Researcher: Let's begin with the target, a DUF4142 domain-containing protein from Flavobacterium. Its sequence: MSPDVTASLDFNSLSSLNESNKKVIDISSIIYKQNKRIPNLDLILKVKEDHQENDRDLKELSKENLIVIPKPFYQLKLNKDSLRNKNSTKYLVKLMIREIDVQIDLLETIKDTTTNADFRSFAAKSSSTLKQNHEDLAMSFNL
And the binder, a nanobody, as it starts out: DVQLQASGGGSVQAGGSLRLSCVASQNFDLFTIMGWYRQVPGSQRERVALILDGSTYYAGSVEGRFTISRDNAKNSIYLQMNNLKPEDSAVYYCRAYGEFSYWGQGTQVTVSS

Predicted starting complex, target first:
């Protein structure tokens, strides 16, 4: 494929996007495991599902464009005092919003700079979904 | 608490240059993505430049005129702004992603015709 795909889709930005997406999936799973009766669990699961869809879409686009994105290798670093706090769910949602904001920045950059129409369409759709995720999480958890 | 301090704004005539600085209260090794944003009153903040592990990205309106850079020894990022236009007038904010998302206070840039 054209070198222009590589120039407009920097490996570092795709790798960071993939890792950040995985972090949201992991954090949403932690929230579910800690308390299955929180009043906004449906929202947490929707956010998780949205990120799972993005994971599948990015994987498919990368294969179609012969881009290799390595598996994310990271340890989720959580503040132990914040996890013991009675507001631990709110702390975890703040971490999710941080990751969502990173993803929005990366996706908007891809949308504005890529010459690949499929990546542009993916970035526009995913950015719109993640902006809604941010708004819904911030509203529901008073952030 | 992480604090970002933006500075270097001011008034300049069109065609001029300014260099913005943003200093972090903590070691920059904690931040993987940093950038500059700008805002005109009544509008939403717009992304101007990002730096991610040495890769840089620019808004189309500033590409070729602005340069973002990072100095880990000084815990700073910079925005070199050349060939300034009146449309570049705004409050400029730095942003960094550590444990959370952090914003600087902003520095005013005013470009006169």
């Amino acid at each position: 494929m054209s070198p222009d795909v590589t120039a407009s889709l920097d490996f570092n930005s795709l790798s960071s996007l993939n890792e950040s997406n995985k972090k949201v999936i992991d954090i949403s799973s932690i929230i579910y495991k800690q308390n299955k009766r929180i009043p906004n669990l449906d929202l947490i699961l929707k956010v998780k599902e949205d990120h799972q869809e993005n994971d599948r879409d990015l994987k498919e686009l990368s294969k179609e464009n012969l881009i290799v994105i390595p598996k994310p290798f990271y340890q989720l670093k959580l503040n132990k005092d914040s996890l013991r706090n009675k507001n631990s769910t709110k702390y975890l949602v703040k971490l999710m919003i941080r990751e969502i904001d990173v993803q929005i920045d990366l996706l908007e950059t891809i949308k504005d700079t890529t010459t690949n129409a499929d990546f542009r369409s993916f970035a526009a759709k995913s950015s719109s979904t993640l902006k809604q995720n941010h708004e819904d999480l911030a509203m529901s958890f008073n952030l | 608490d992480v604090q970002l301090q933006a500075s270097g704004g001011g008034s300049v005539q069109a065609g001029g240059s300014l260099r913005l600085s943003c200093v972090a209260s903590q070691n920059f090794d904690l931040f993987t993505i940093m950038g500059w944003y700008r805002q005109v009153p009544g509008s939403q903040r717009e992304r101007v430049a990002l730096i991610l592990d040495g890769s840089t990205y620019y808004a189309g309106s500033v590409e070729g005129r602005f340069t973002i850079s990072r100095d880990n020894a000084k815990n700073s990022i910079y925005l070199q702004m050349n060939n300034l236009k009146p449309e570049d007038s705004a409050v400029y904010y730095c942003r960094a992603y550590g444990e959370f998302s952090y914003w600087g206070q902003g520095t005013q840039v005013t470009v006169s015709s």
How does it sit?

Modeller: Numbering both chains sequentially, it lies mainly across helical surface. In the third CDR loop, Arg95 forms salt bridges with the target's Asp101 and Asp105, Tyr97 packs on Arg98, Asp101 and Val102, and Phe100 packs on Tyr91, Lys94 and Leu95. In the second loop, Leu52, Ser55 and Tyr57 reach the target's Asp10, Asn12, Ser16 and Thr109. Ile33, in the first loop, packs on the target's Val102. Everything we say about binding here, structures and outcomes alike, is inferred by computation, not observed.

Researcher: Round one has three mutations: leucine 52 to asparagine, arginine 95 to lysine and tyrosine 97 to phenylalanine. Leu52 packs on the target's Asn12 and Ser16, and Arg95 holds Asp101 and Asp105. Tyr97 also hydrogen-bonds to Asp105, and to the backbone of Asp101. In which direction does the set push binding?

Modeller: Downward, and steeply, by prediction. The baseline stays. The model finds no reliable pose, so the new contacts can't be read. Phenylalanine lacks the hydroxyl tyrosine uses for hydrogen bonds, and asparagine is less greasy than leucine; either could contribute, but the three changes can't be separated.

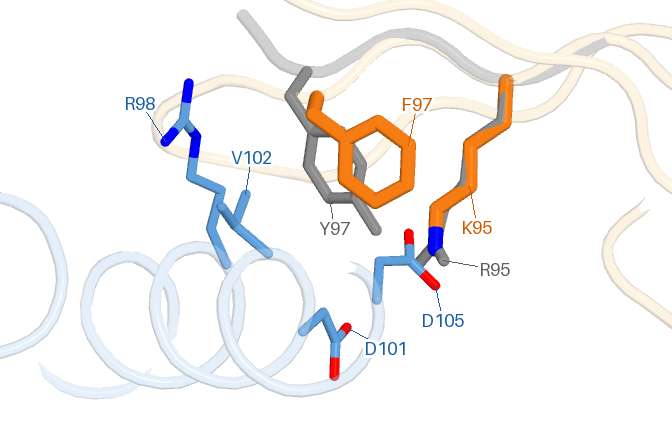
Tyrosine 97 to phenylalanine and arginine 95 to lysine, laid onto the earlier pose near the target's Arg98, Asp101, Val102 and Asp105; old side chains are gray, new ones orange and target residues blue. Only one of the repeated predictions is pictured each time, with dashes for its possible hydrogen bonds; only those that persist from model to model count as bonds in the text.

Researcher: Next, leucine 30 to glycine in the first loop, with aspartate 53 to isoleucine in the second. Leu30 has no steady target contact, and Asp53 only grazes the target's Asn12. Would you be able to tell me whether this pair damages the interface?

Modeller: No, it likely benefits binding, and the pair becomes the baseline. Yet Gly30 still touches nothing steadily and Ile53 still only brushes Asn12. Elsewhere, Ile33 shifts from the target's Val102 to Leu106, and Leu52 loses its packing on Asn12 and Ser16. These contacts don't explain the gain.

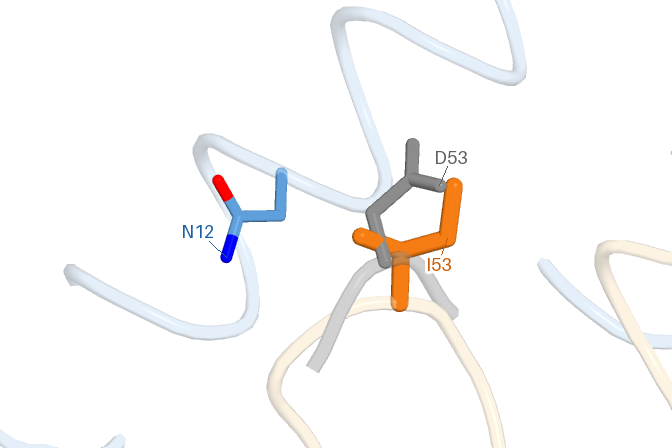
Aspartate 53 to isoleucine, near the target's Asn12.

Researcher: Now tyrosine 57 to phenylalanine, alone, in the second loop. Tyr57 currently packs on the target's Thr109, Asp112 and Thr113 and hydrogen-bonds to Asp112. Would it likely compromise the binder's hold?

Modeller: Yes, likely compromising it badly, so the baseline is unchanged. No dependable pose emerges. Phenylalanine has no hydroxyl, so the hydrogen bond to Asp112 has to go, which may be part of the cost in this background.

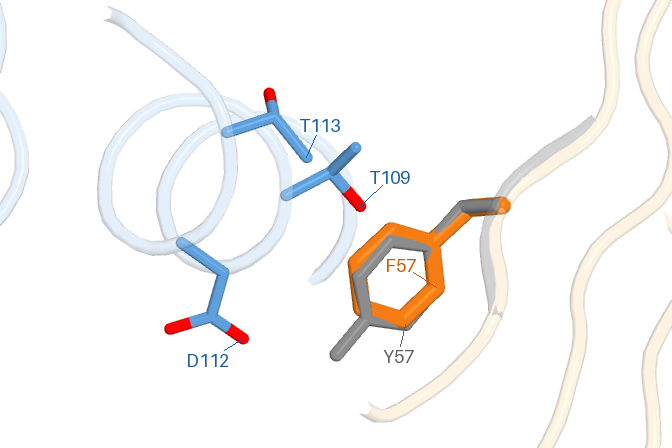
Tyrosine 57 to phenylalanine, laid onto the earlier pose near the target's Thr109, Asp112 and Thr113.

Researcher: Two glycines next: phenylalanine 31 to glycine in the first loop and isoleucine 53 to glycine in the second. Phe31 has no steady contact, and Ile53 barely reaches Asn12. Give me a call: keep, cut, or indifferent?

Modeller: Indifferent; predicted binding is flat, and the baseline remains. Neither glycine makes a steady contact. Arg47, in the framework, gains a salt bridge with the target's Asp112 but loses packing on Asp105. Little was resting on either side chain, which probably explains the tolerance.

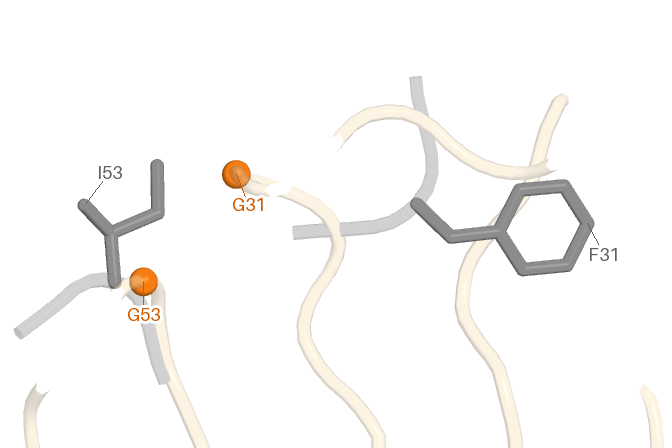
Isoleucine 53 to glycine and phenylalanine 31 to glycine, with no target residue close enough to draw.

Researcher: Isoleucine 33 to leucine, a single mutation in the first loop. Ile33 packs on the target's Leu106. What's the binding outcome?

Modeller: An improvement, by prediction, and leucine 33 joins the baseline. Leu33 packs on the target's Val102 instead, and Gly54 gains a backbone hydrogen bond to Asn12. Both side chains are greasy and equal in size, so the benefit probably comes from a better fit of shape.

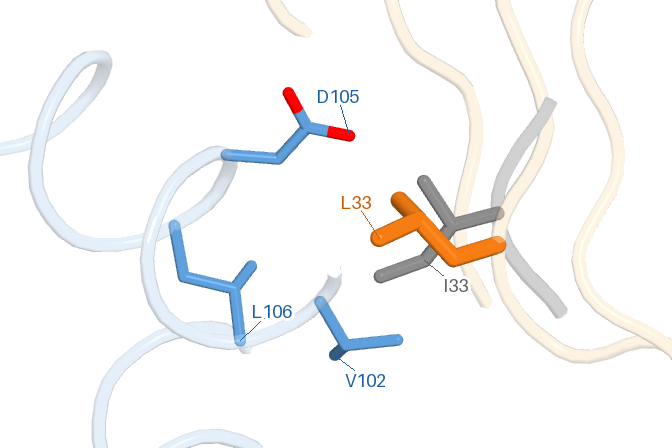
Isoleucine 33 to leucine, near the target's Val102, Asp105 and Leu106.

Researcher: Another set of three: threonine 32 to asparagine, glycine 54 to aspartate, and tyrosine 57 to phenylalanine again. Thr32 touches nothing steadily, Gly54 has that backbone bond to Asn12, and Tyr57 packs on Thr109 and Thr113 and hydrogen-bonds to Asp112. How does binding shift, if at all?

Modeller: It is predicted to shift upward, and all three mutations are carried forward. Asn32 makes no steady contact, Asp54 hydrogen-bonds to Asn12, and Phe57 packs on the target's Asp10 and Thr109. Leu52 now packs on Ser13 and Ser16, and Ile53 on Asn12, while Tyr97 loses its backbone bond to Arg98. The fuller second-loop packing may help, but no single mutation can claim the credit. Evidently, the bond from residue 57 to Asp112 isn't indispensable in every background.

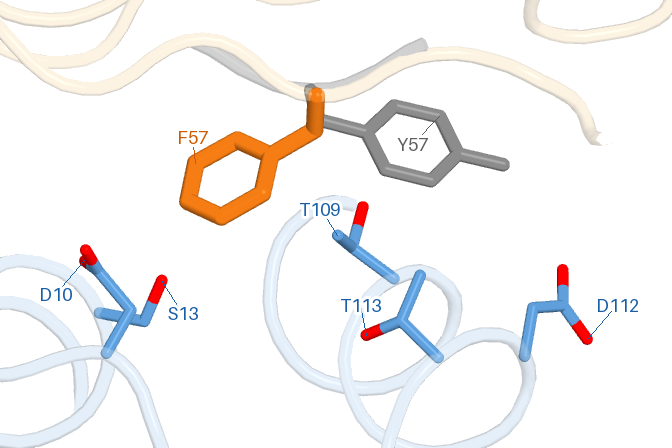
Tyrosine 57 to phenylalanine, near the target's Asp10, Ser13, Thr109, Asp112 and Thr113.

Researcher: Leucine 52 to glutamine, aspartate 54 to arginine, and phenylalanine 100 to tyrosine. Leu52 packs on the target's Asn12, Ser13 and Ser16, Asp54 hydrogen-bonds to Asn12, and Phe100 packs on Tyr91, Lys94 and Leu95. Which direction?

Modeller: Sharply downward, by prediction; the baseline holds. The pose is too uncertain to show new contacts. Polar glutamine is a poorer packer than leucine, a plausible contributor, though the blame can't be divided.

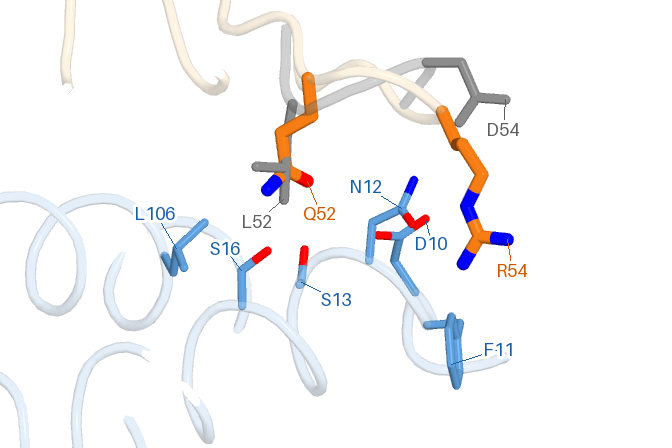
Leucine 52 to glutamine and aspartate 54 to arginine, laid onto the earlier pose near the target's Asp10, Phe11, Asn12, Ser13, Ser16 and Leu106.

Researcher: Phenylalanine 31 to asparagine, aspartate 54 to serine, and phenylalanine 57 to isoleucine. Phe31 is idle, Asp54 bonds to Asn12, and Phe57 packs on Asp10 and Thr109. Does this damage the interface?

Modeller: Yes, binding likely suffers, and heavily. We keep the baseline. The model offers no trustworthy placement. Isoleucine lacks phenylalanine's flat aromatic ring, which may matter at 57, but the mutations came together.

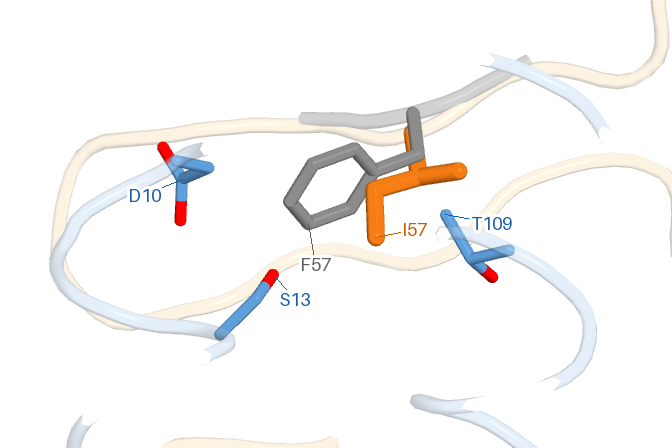
Phenylalanine 57 to isoleucine, laid onto the earlier pose near the target's Asp10, Ser13 and Thr109.

Researcher: Serine 55 to glycine, by itself, in the second loop. Ser55 hydrogen-bonds to the target's Asp10 and Asn12. Would the hold be compromised?

Modeller: Yes, likely, and by a large margin, so serine stays in the baseline. The pose is no longer confident. Glycine has no side chain to hydrogen-bond with, the likeliest reason for the loss.

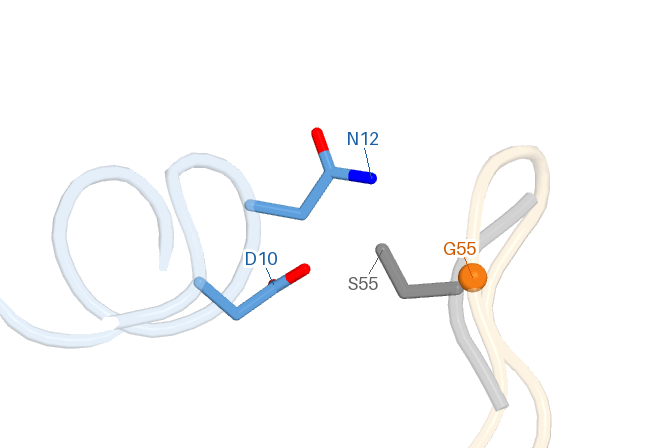
Serine 55 to glycine, laid onto the earlier pose near the target's Asp10 and Asn12.

Researcher: Phenylalanine 57 back to tyrosine, alone. Phe57 packs on Asp10 and Thr109. Keep, cut, or indifferent?

Modeller: Cut; predicted binding worsens greatly, and the baseline keeps phenylalanine. Tyr57 packs on the target's Leu9, Thr109 and Thr113 and regains the hydrogen bond to Asp112. Tyr97 also regains its backbone bond to Arg98, but Ser55 loses its bond to Asp10. That loss may outweigh the gains.

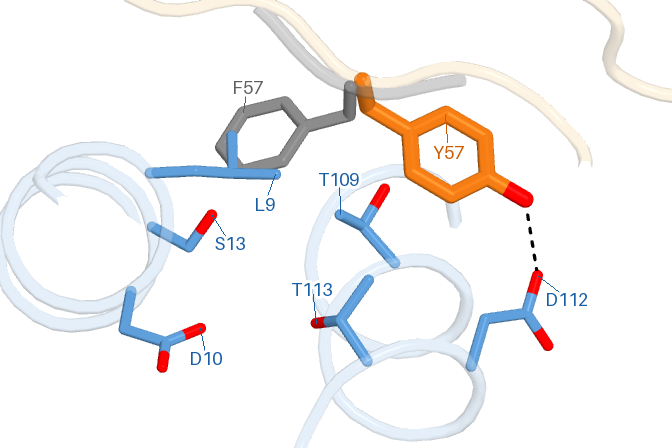
Phenylalanine 57 to tyrosine, near the target's Leu9, Asp10, Ser13, Thr109, Asp112 and Thr113.

Researcher: In the third loop, tyrosine 97 to arginine and phenylalanine 100 to tyrosine. Tyr97 packs on Arg98, Asp101 and Val102 and hydrogen-bonds to Asp105 and the backbone of Asp101; Phe100 packs on Tyr91, Lys94 and Leu95. What's the outcome?

Modeller: A large predicted reduction; the baseline stands. No settled pose is available. Arginine at 97 would bring positive charge towards the target's own Arg98, a likely repulsion, though tyrosine 100 may share the blame.

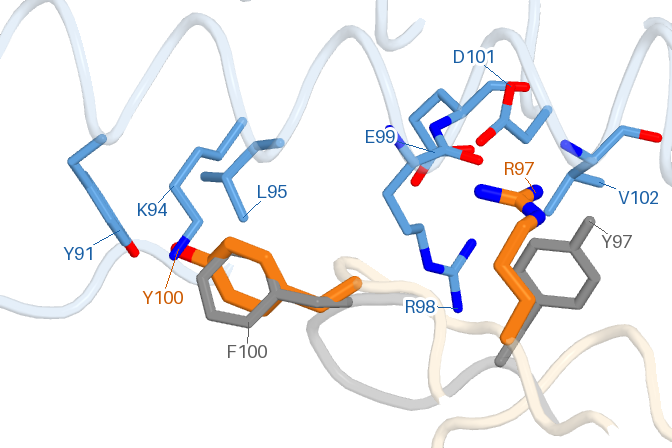
Tyrosine 97 to arginine and phenylalanine 100 to tyrosine, laid onto the earlier pose near the target's Tyr91, Lys94, Leu95, Arg98, Glu99, Asp101 and Val102.

Researcher: Isoleucine 53 to glycine, this time alone. Ile53 now packs on Asn12. Does binding shift?

Modeller: It isn't predicted to shift, and the baseline is kept. Gly53 has no steady contact, Leu52 lets go of Ser13, and Asp54 loses its hydrogen bond to Asn12, while Tyr97 regains its backbone bond to Arg98. Those contacts at the edge of the second loop are probably worth little.

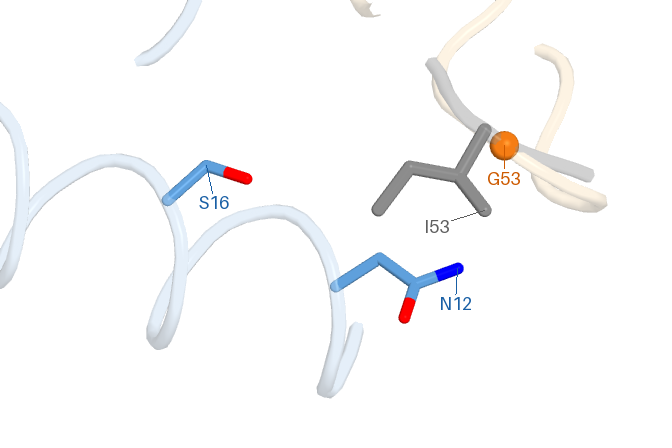
Isoleucine 53 to glycine, near the target's Asn12 and Ser16.

Researcher: Phenylalanine 57 to valine with arginine 95 to tyrosine. Phe57 packs on Asp10 and Thr109, and Arg95 holds Asp101 and Asp105. Which way?

Modeller: Downward, by a wide margin in the predictions, leaving the baseline alone. The pose is unreliable. Tyrosine carries no positive charge to pair with the two aspartates, a probable cost, but valine's smaller, non-aromatic side chain could hurt too.

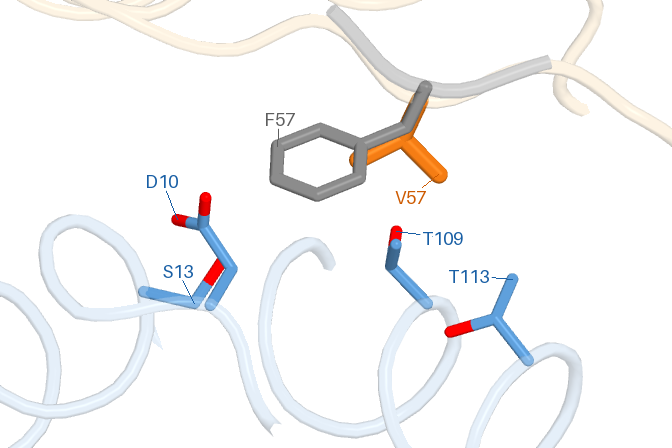
Phenylalanine 57 to valine, laid onto the earlier pose near the target's Asp10, Ser13, Thr109 and Thr113.

Researcher: Leucine 33 to valine, leucine 50 to isoleucine, and tyrosine 97 to tryptophan. Leu33 packs on Val102, Leu50 on Asp105, and Tyr97 has the contacts we described. Is the interface damaged?

Modeller: Yes, binding likely suffers badly, and the baseline survives. Again there is no pose to rely on. Tryptophan is bulkier than tyrosine and has no hydroxyl, so it may not replace those hydrogen bonds, but the trio can't be untangled.

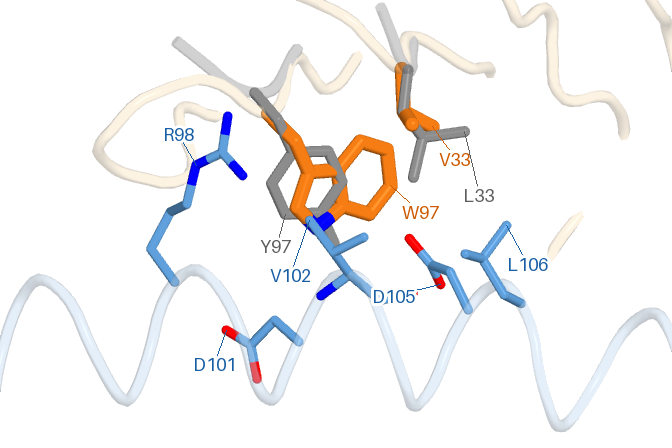
Tyrosine 97 to tryptophan and leucine 33 to valine, laid onto the earlier pose near the target's Arg98, Asp101, Val102, Asp105 and Leu106.

Researcher: Glycine 98 to phenylalanine, in the third loop. Gly98 makes a backbone hydrogen bond to the target's Arg98. Would that weaken the hold?

Modeller: Unlikely; the hold probably stays the same, and so does the baseline. Phe98 keeps the backbone bond, which doesn't depend on its side chain. Glu99 gains packing on Leu95, while Leu52 loses Ser13 and Ser16.

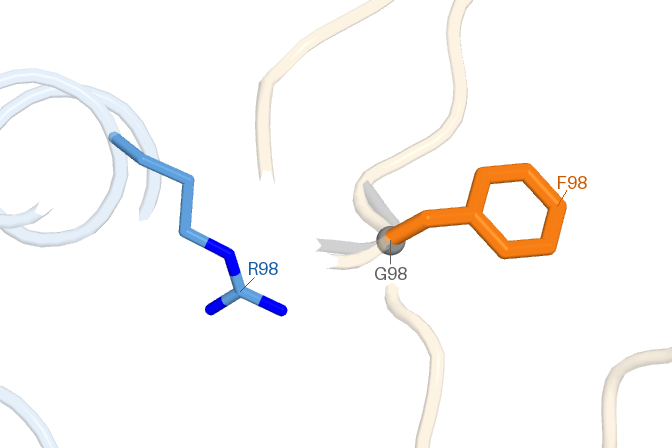
Glycine 98 to phenylalanine, near the target's Arg98.

Researcher: Arginine 95 to lysine and phenylalanine 100 to isoleucine. Arg95 bridges Asp101 and Asp105; Phe100 packs on Tyr91, Lys94 and Leu95. Your call?

Modeller: Cut; predicted binding worsens severely, and the baseline is untouched. Lys95 keeps only the salt bridge with Asp105, and Ile100 just skims Arg98. Leu50 loses its packing on Asp105, and Glu99 its hydrogen bond to Tyr91. Losing the aromatic ring at 100 and a salt bridge at 95 are both plausible causes.

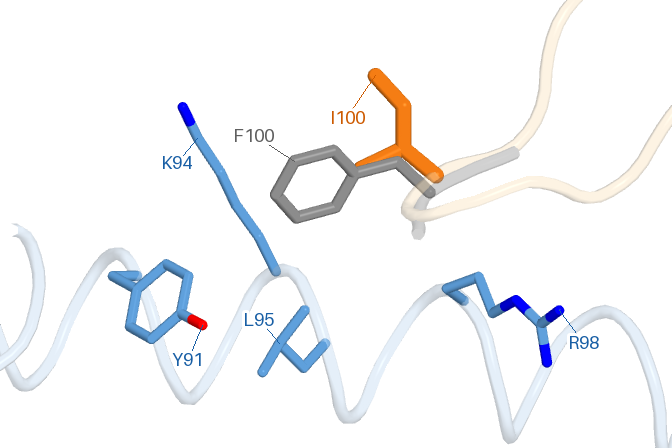
Phenylalanine 100 to isoleucine, near the target's Tyr91, Lys94, Leu95 and Arg98.

Researcher: So where does the baseline end up?

Modeller: The best design is the one reached with asparagine 32, aspartate 54 and phenylalanine 57, on top of glycine 30, leucine 33 and isoleucine 53. It is predicted to bind far better than the start: DVQLQASGGGSVQAGGSLRLSCVASQNFDGFNLMGWYRQVPGSQRERVALILIDSTFYAGSVEGRFTISRDNAKNSIYLQMNNLKPEDSAVYYCRAYGEFSYWGQGTQVTVSS

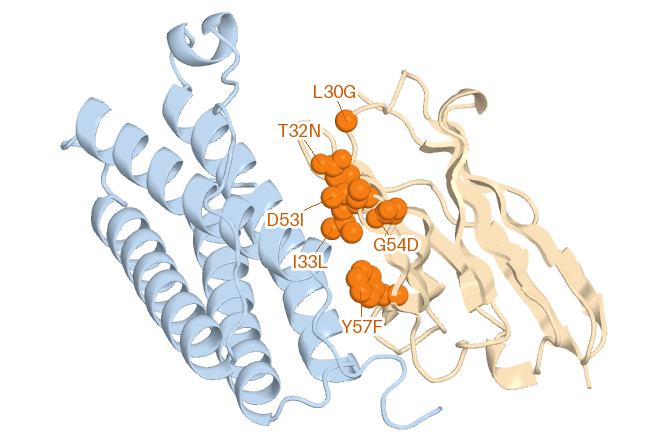
The whole final complex, target pale blue and binder pale orange, with the side chains that differ from the start as orange spheres.

Researcher: What does this target want from a binder?

Modeller: The predictions favor a positive charge at 95, preferably arginine, facing the target's Asp101 and Asp105. They favor tyrosine at 97, which both packs and hydrogen-bonds, and phenylalanine at 100 against Tyr91, Lys94 and Leu95. Every replacement tried at those three positions fared far worse, but always in company, so the individual costs are unsettled. The same doubt covers leucine 52, where polar asparagine and glutamine both came with losses.

The single mutations speak more clearly. Serine 55 is worth keeping for its hydrogen bonds to Asp10 and Asn12, and leucine beats isoleucine at 33. Position 57 depends on its surroundings: phenylalanine suits the final design and tyrosine doesn't, yet the same swap to phenylalanine looked harmful earlier. Isoleucine and valine there also fared badly, though in company.

There is freedom at 53, where glycine does as well as isoleucine, and at 98, where phenylalanine is tolerated. What the predictions advise against is removing serine 55's side chain, or gambling with the charge at 95 and the aromatics at 97 and 100.